Antibody mutations against osmotically-inducible protein Y

A largely helical protein surface that mixes hydrophobic, hydroxyl-bearing and charged side chains poses a double problem: a binder has to cover the nonpolar groups while compensating any polar ones it takes out of water. The site here, on osmotically-inducible protein Y from Pseudoxanthomonas helianthi, was of this kind, and the binder was an antibody Fv. All structures and binding outcomes came from computed models of the complex, and none was measured.

Target sequence: MPQKDSEQPLDDSMITTKVKAEMLAAKDVPGTKIEVKTVNGVVSLTGDVRSQAEADRAAEVARKVKGVANVDASGLKVVPDAGEMPKK

Starting Fv: VH: EVQLQQSGAELVKPGASVKLSCKASGYTFLVSIIYWVKQRPGQGPEWIGEIIPIDDHTKFNEKFKSKATLTVDKSSSTAYIQLSSLTSEDSAVYYCSSISVTDDTDWAFYYWGQGTTLTVSS VL: DVVMTQTPKFLLVSAGDRVTITCKASQSVRDLLAWYQQKPGQSPKLLIYYASNRHTGVPDRFTGSGYGTDFTFTISAVQAEDLAVYFCQQLMYLPFTFGGGTKLEIK

Here is the predicted structure of the unmutated complex.
């Protein structure tokens, strides 16, 4: 079974949209700096965060979205001087 | 209430490029998915690709990957398709379509623009 | 690409007739199938999603059924305003392919 190709590309696109929207709405998450990809309900987060606490919060936001089977936050890198605050 | 308003008909010469627009209103553009569809007379529609306005991510039908470029302008809630190296095979009606991604409900509704007729002629 | 084979290509019927249109997928698309109506000069309008769910405001005479590869769309008693092209679309695999369409005319 190919694990690279989505077997639910419409659902994956809807999940990506909702996860990204929730991250941009979350005050403690630098949503504009986090890339979101979804394959078969597995959400992969990549990008820079200011702390492990921000990384954990980003993963939690993603996990709460309906249809998410798992979250892979291993692509989040802690850069203590990220510099840019999340928008509203 | 919900509208996808597409730009007007285009008449262009072979080899040119064209950019067609699709302006959304009546719903939250950023939490949607925008599809583009090509329809020639007497043929079934063809799905070109999608763009997710919130992060500009795109997916394409491989047939159109080198032909079409999808973009959005978030501030004006407008999606664009640019078609390059035009030939007579690109003459068609082009539709934008949107799926609203809100709450925990499944998608239950596509919105469709009125279509833009593109004619490529010498 | 998943090929959607839609039959028939053309129907000429009388008002009140029952119409049946089929779409067959080249591989299973589960229930991720939509049916559209496109009246002359208009954009497509969604009628049925997830194979059998009527979209809001769609009259009861329009029904859909099927799962996997074989899908059926039915108009139980055709009315004059049903003159249109009907087509299916699978939403399981990229690219999200359409059937070739069925032109419905009423005498």
């Amino acid at each position: 079974m190919p694990q690279k190709d989505s077997e639910q590309p419409l659902d994956d696109s809807m999940i990506t949209t909702k996860v990204k929207a929730e991250m941009l709405a979350a005050k403690d998450v630098p949503g504009t700096k986090i890339e979101v990809k979804t394959v078969n309900g597995v959400v992969s987060l990549t990008g820079d965060v200011r702390s492990q606490a921000e990384a954990d919060r980003a993963a939690e936001v993603a996990r709460k979205v309906k249809g998410v089977a798992n979250v892979d936050a291993s692509g989040l890198k802690v850069v203590p001087d990220a510099g840019e605050m999340p928008k509203k | 209430e919900v509208q996808l308003q597409q730009s007007g008909a285009e008449l262009v010469k072979p080899g040119a490029s064209v950019k067609l627009s699709c302006k959304a209103s009546g719903y939250t553009f950023l939490v949607s998915i925008i599809y583009w569809v090509k329809q020639r007379p007497g043929q079934g529609p063809e799905w070109i690709g999608e763009i997710i306005p919130i992060d500009d991510h795109t997916k394409f039908n491989e047939k159109f990957k080198s032909k079409a470029t999808l973009t959005v302008d978030k501030s004006s809630s407008t999606a664009y398709i640019q078609l390059s190296s035009l030939t007579s095979e690109d003459s068609a009606v082009y539709y934008c379509s949107s799926i609203s991604v809100t709450d925990d409900t499944d998608w239950a509704f596509y919105y469709w623009g009125q279509g833009t007729t593109l004619t490529v002629s010498s | 690409d998943v090929v959607m084979t839609q039959t028939p290509k053309f129907l000429l019927v009388s008002a009140g007739d029952r119409v049946t249109i089929t779409c067959k997928a080249s591989q299973s698309v589960r229930d991720l199938l939509a049916w559209y109506q496109q009246k002359p000069g208009q954009s497509p309008k969604l009628l049925i999603y997830y194979a059998s769910n009527r979209h809001t405001g769609v009259p009861d005479r329009f029904t859909g059924s099927g799962y996997g590869t074989d899908f059926t769309f039915t108009i139980s008693a055709v009315q004059a305003e049903d003159l249109a092209v009907y087509f299916c679309q699978q939403l399981m695999y990229l690219p999200f392919t359409f059937g070739g369409g069925t032109k419905l005319e009423i005498k």

HC and LC mark the binder's heavy and light chains, each numbered sequentially. Each mutant was made from, and compared with, the best design so far, called the template.

HC Y35R with LC L94R replaced a tyrosine that grazed target Leu10 and a leucine that rested on target Pro9. The mutant came out far behind in the prediction. No reliable pose emerged, so new contacts could not be read. Bulky charges probably suited this nonpolar patch poorly, though neither mutation was tested alone.

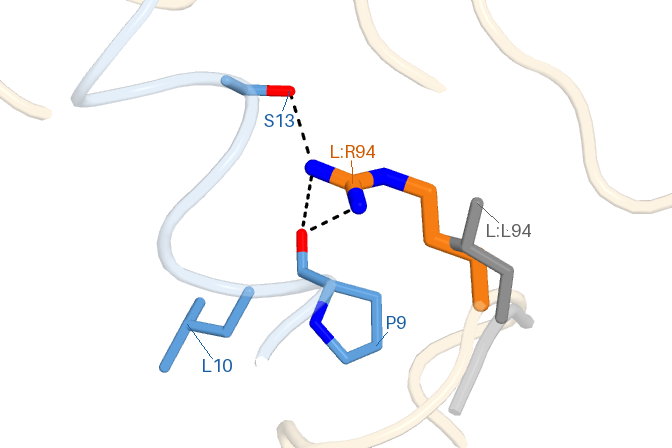
LC L94R with target Pro9, Leu10 and Ser13, showing the old side chain in gray, the new in orange and the target residues in blue. Dashes in these pictures mark polar contacts in a single prediction; the text counts only contacts that most of the models share.

LC L32Y changed a CDR-L1 leucine that had no steady contact with the target. It was predicted to improve binding and became the template. The tyrosine lay against target Asp11 and hydrogen-bonded to it, while HC Ile99 gained contact with target Met14. Its longer reach and hydroxyl probably put an idle position to use.

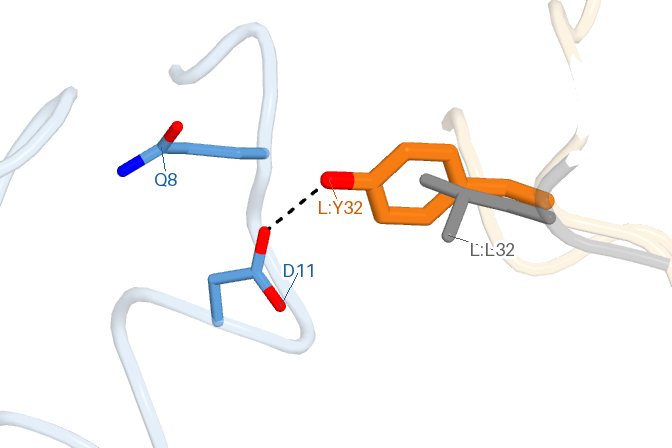
LC L32Y with target Gln8 and Asp11.

LC F96Y added a hydroxyl to the CDR-L3 ring covering target Pro9 and Leu10. Predicted binding was about the same, and the template stayed. The tyrosine kept both contacts and hydrogen-bonded to the backbone of target Leu10, but LC Leu91 lost its packing there, perhaps cancelling the gain.

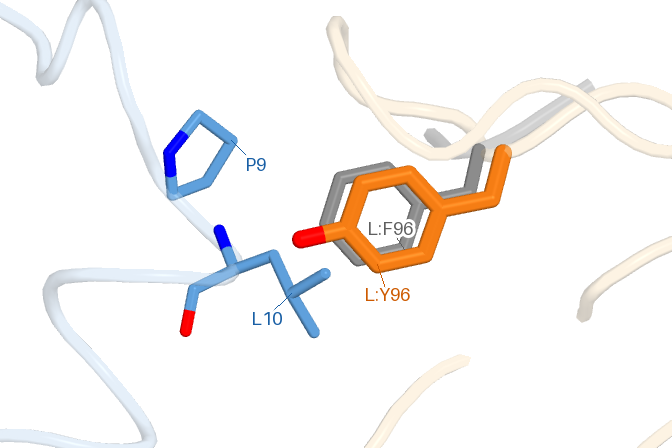
LC F96Y with target Pro9 and Leu10.

HC I52R/I54L altered two CDR-H2 residues along the target helix, the first against Ser13, Thr16 and Thr17, the second against Lys20, Ala21 and Leu24. The pair was expected to reduce affinity sharply. The complex could not be modelled with confidence. Arginine in a closely packed spot was a plausible cause, but the leucine's different shape may also have mattered.

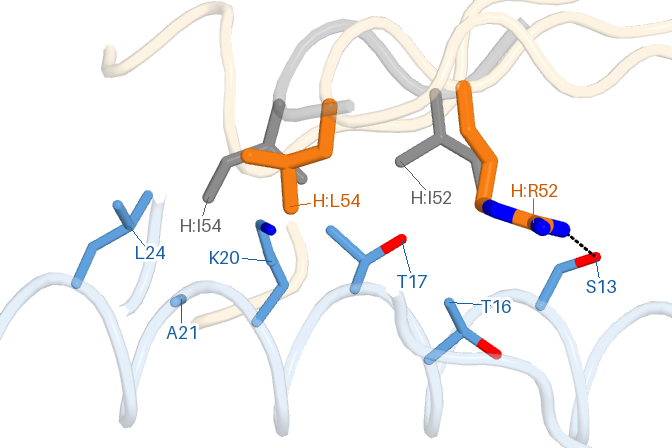
HC I52R/I54L with target Ser13, Thr16, Thr17, Lys20, Ala21 and Leu24.

In CDR-L3, LC M92G/L94P replaced a methionine lying against target Glu7 and the leucine on target Pro9. This mutant came out behind in the prediction. The glycine only brushed target Glu7 and Pro9, and the proline made no lasting contact. Lost packing or an altered loop shape could have been responsible.

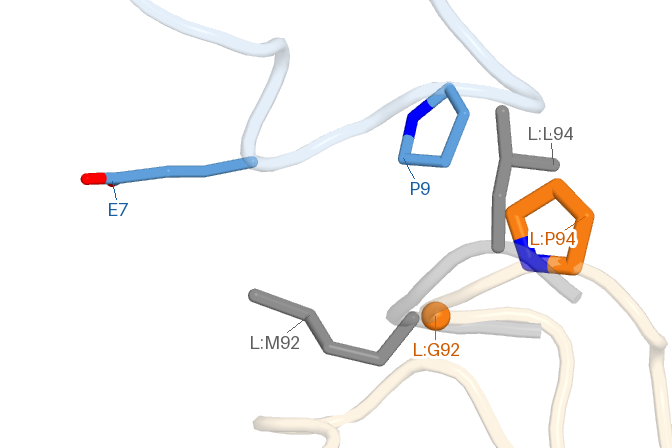
LC M92G/L94P with target Glu7 and Pro9.

HC T105S/F109E changed two CDR-H3 residues, neither in steady contact with the target. The pair was predicted to improve binding, and both mutations were carried forward. The serine skimmed target Met14 and Lys66, the glutamate found no steady partner on the target, and HC Ile99 lost its packing against target Met14. These contacts did not explain the gain.

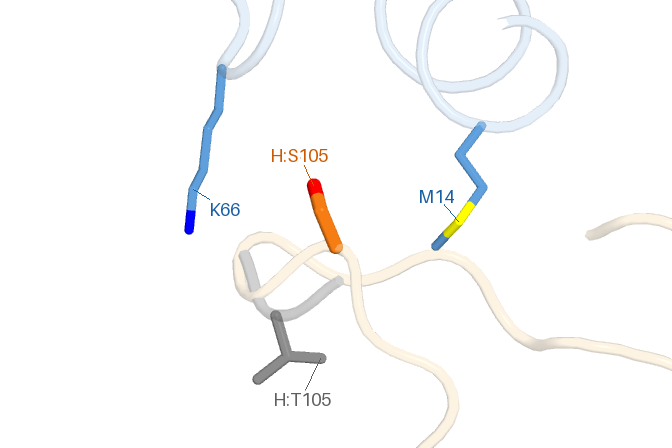
HC T105S with target Met14 and Lys66.

LC M92G, now alone, removed a side chain that in this template only grazed target Glu7 and Pro9. It came out ahead in the prediction and joined the template. Glycine touched the same residues just as lightly, but LC Arg30 now hydrogen-bonded to the backbone of target Glu7, LC Tyr93 settled against that glutamate, and HC Ile99 regained target Met14. Extra room or flexibility probably let the neighbours approach. This cast suspicion on LC L94P in the earlier pair, although the template had also changed.

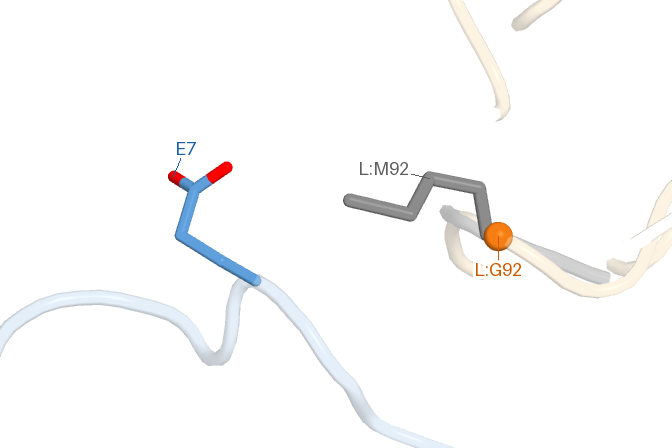
LC M92G with target Glu7.

LC L91I moved the branch point of a CDR-L3 side chain packed against target Leu10. Affinity was expected to fall. The isoleucine made only glancing contact with target Pro9 and Leu10. Elsewhere, HC Ile99 traded target Met14 for Leu10, and the binder gained contacts at target Glu7 and Lys18 but lost some at Thr17 and Ala21. Branching near the backbone seemed to fit less well.

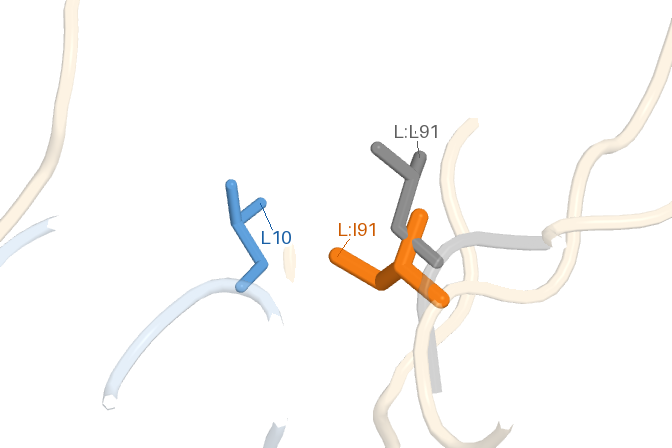
LC L91I with target Leu10.

HC D55W put a large ring in place of a CDR-H2 aspartate that lightly touched target Thr16, Lys20 and Val36. It was predicted to impair binding. The tryptophan spread over target Lys20, Ile34, Glu35 and Val36, while HC Val31 lost target Ala21. The added surface may not have repaid that loss and the removal of a negative charge near the lysine.

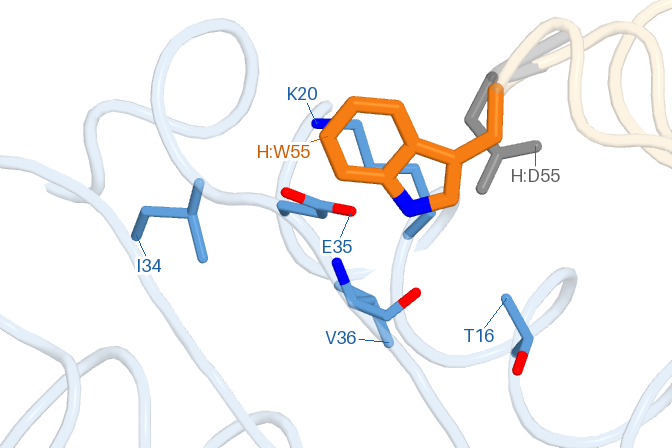
HC D55W with target Thr16, Lys20, Ile34, Glu35 and Val36.

HC I99L/W107F reshaped two CDR-H3 residues that sat against target Met14 and Leu10, respectively. The mutant was expected to enhance affinity and became the template. Each new side chain kept its predecessor's partner. A better hydrophobic fit was plausible, but the contacts showed no clear cause, and neither mutation could be credited alone.

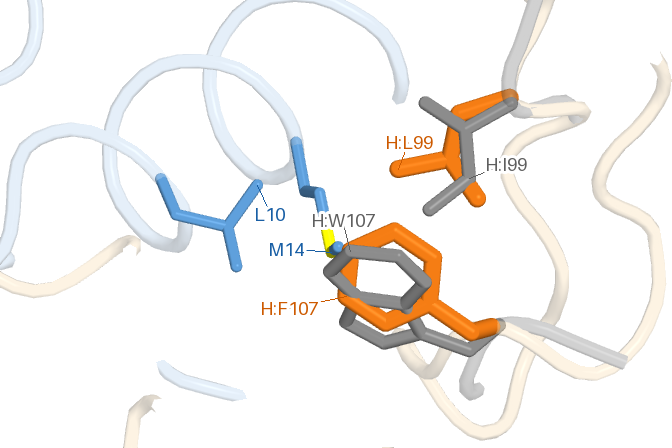
HC I99L/W107F with target Leu10 and Met14.

HC L99E with LC Y50R replaced the leucine on target Met14 and a CDR-L2 tyrosine that skimmed target Leu10, Asp11 and Met14. The prediction put this mutant far behind. The glutamate still lay against target Met14, the arginine had no steady contact, HC Phe107 lost target Leu10, and LC Tyr93 lost its hydrogen bond to target Glu7. Burying a carboxylate against methionine was probably costly, though the arginine may have contributed.

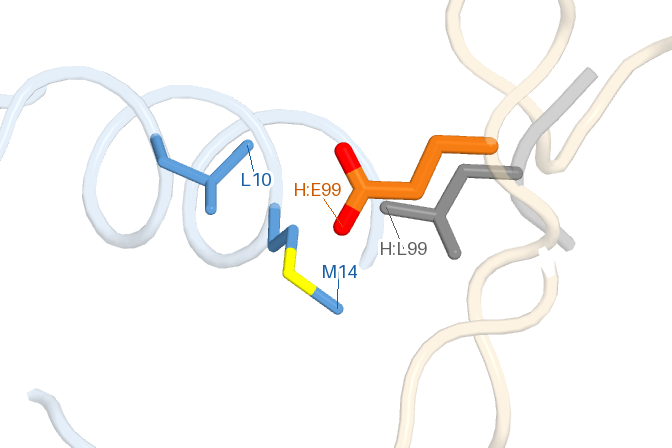
HC L99E with target Leu10 and Met14.

LC L91Q exchanged the leucine on target Leu10 for a polar amide. The mutation was predicted to impair binding. Glutamine kept that contact and LC Tyr50 engaged target Leu10 and Asp11, but LC Tyr32 came off target Leu10 and the hydrogen bond from LC Tyr93 to target Glu7 disappeared. Together with the isoleucine result, this suggested that both leucine's shape and its nonpolar character mattered.

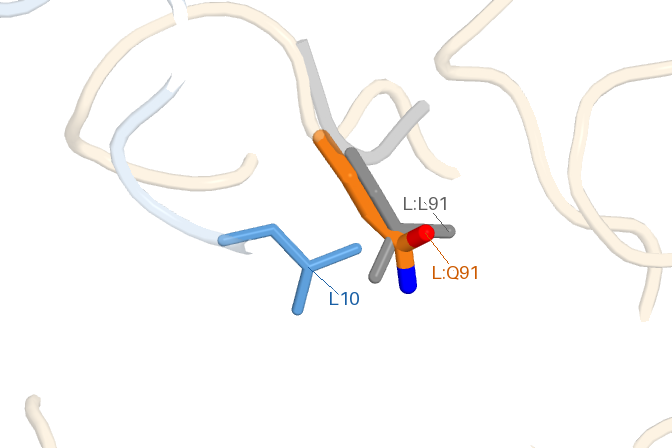
LC L91Q with target Leu10.

HC S105L with LC Y93N replaced a serine just reaching target Met14 and the tyrosine that packed against and hydrogen-bonded to target Glu7. The mutant came out about level in the prediction and was not kept. The leucine rested on target Met14 and Lys66, while the asparagine merely brushed target Pro9. Either the effects cancelled or both were small.

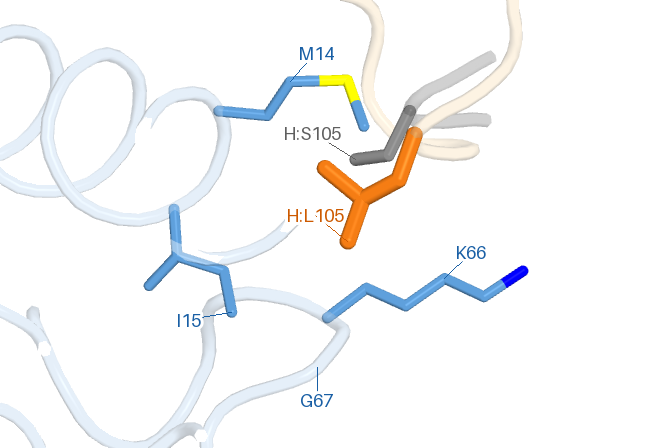
HC S105L with target Met14, Ile15, Lys66 and Gly67.

LC Y93H put a smaller ring in place of that same partner of target Glu7. Expected affinity hardly moved, and the template stayed. Histidine gave up the glutamate contacts and only grazed target Pro9, suggesting that those contacts contributed little.

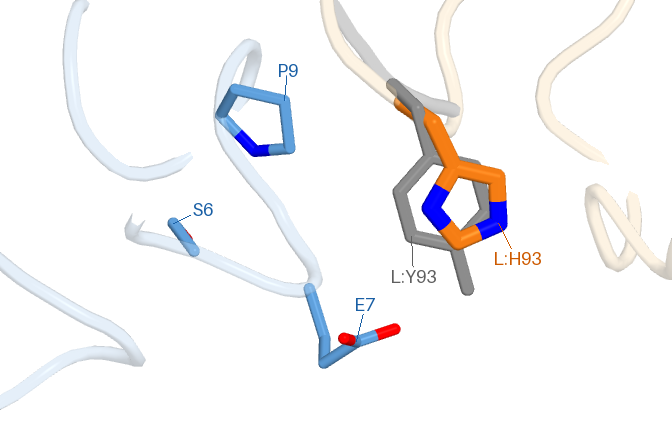
LC Y93H with target Ser6, Glu7 and Pro9.

HC Y35D/D104Y changed residues in faint contact with target Leu10 and Lys66, respectively. The pair was expected to reduce affinity. The new aspartate had no steady contact, while the new tyrosine lay against target Lys18 and Lys66. LC Tyr50 gained a hydrogen bond to target Asp11, but LC Tyr32 lost target Leu10 and LC Tyr93 its bond to target Glu7. Both mutants that put a charge at HC position 35 fared poorly, hinting that its ring supported the site, though neither isolated the effect.

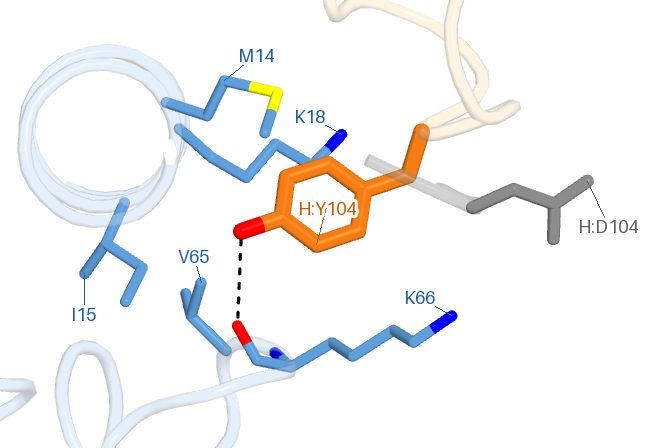
HC D104Y with target Met14, Ile15, Lys18, Val65 and Lys66.

HC I52N with LC Y50R replaced the isoleucine on target Ser13, Thr16 and Thr17 and the tyrosine skimming target Leu10, Asp11 and Met14. The combination was predicted to impair binding severely. The pose shifted, with the asparagine hydrogen-bonding to target Lys20 and the arginine just reaching target Asp11. CDR-H1 gained contacts at target Lys20 and Leu24, but the heavy chain lost others at target Ser13, Met14 and Ala21. The isoleucine may have held the binder in register, although LC Y50R had also appeared in another poor mutant.

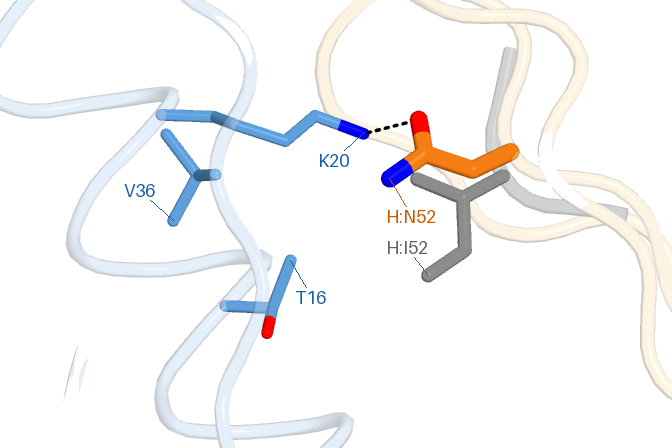
HC I52N with target Thr16, Lys20 and Val36, the old binder laid onto the new pose.

The best design carried HC I99L/T105S/W107F/F109E and LC L32Y/M92G. It came out far ahead of the starting Fv in the prediction, with a confidently modelled interface.

Final Fv: VH: EVQLQQSGAELVKPGASVKLSCKASGYTFLVSIIYWVKQRPGQGPEWIGEIIPIDDHTKFNEKFKSKATLTVDKSSSTAYIQLSSLTSEDSAVYYCSSLSVTDDSDFAEYYWGQGTTLTVSS VL: DVVMTQTPKFLLVSAGDRVTITCKASQSVRDYLAWYQQKPGQSPKLLIYYASNRHTGVPDRFTGSGYGTDFTFTISAVQAEDLAVYFCQQLGYLPFTFGGGTKLEIK

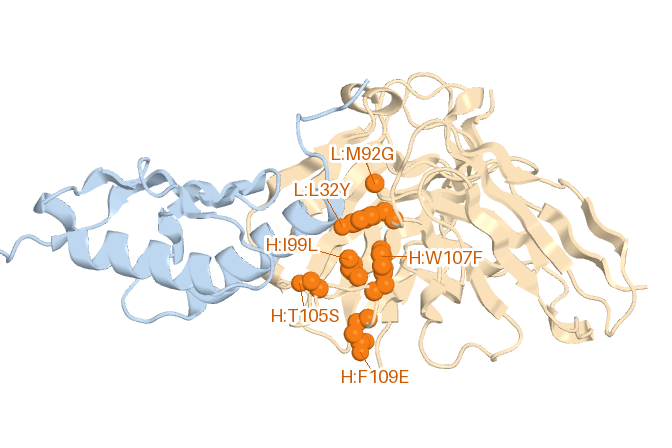
The whole final complex, with the target in pale blue, the binder in pale orange and side chains that differ from the start as orange spheres.

Overall, the predictions favored well-fitted nonpolar side chains over target Pro9, Leu10 and Met14, supplied by LC Leu91, Leu94 and Phe96 and by HC Ile33, Leu99, Val101 and Phe107. HC Val31, Ile52 and Ile54 extended that cover along the helix. Around it, the favored design matched polar groups: HC Glu50 and Lys59 hydrogen-bonded to target Ser13, LC Tyr32 to target Asp11 and LC Arg30 to the backbone of target Glu7, while HC Asp103 formed a salt bridge with target Lys18. Glycine was preferred to methionine at LC position 92, and LC position 93 tolerated change. The predictions disfavored isoleucine or glutamine at LC position 91 and tryptophan at HC position 55. On the weaker evidence of paired mutations, they also argued against charges at HC positions 35 and 99, polar replacements for HC Ile52, arginine at LC position 50, and arginine or proline in place of LC Leu94.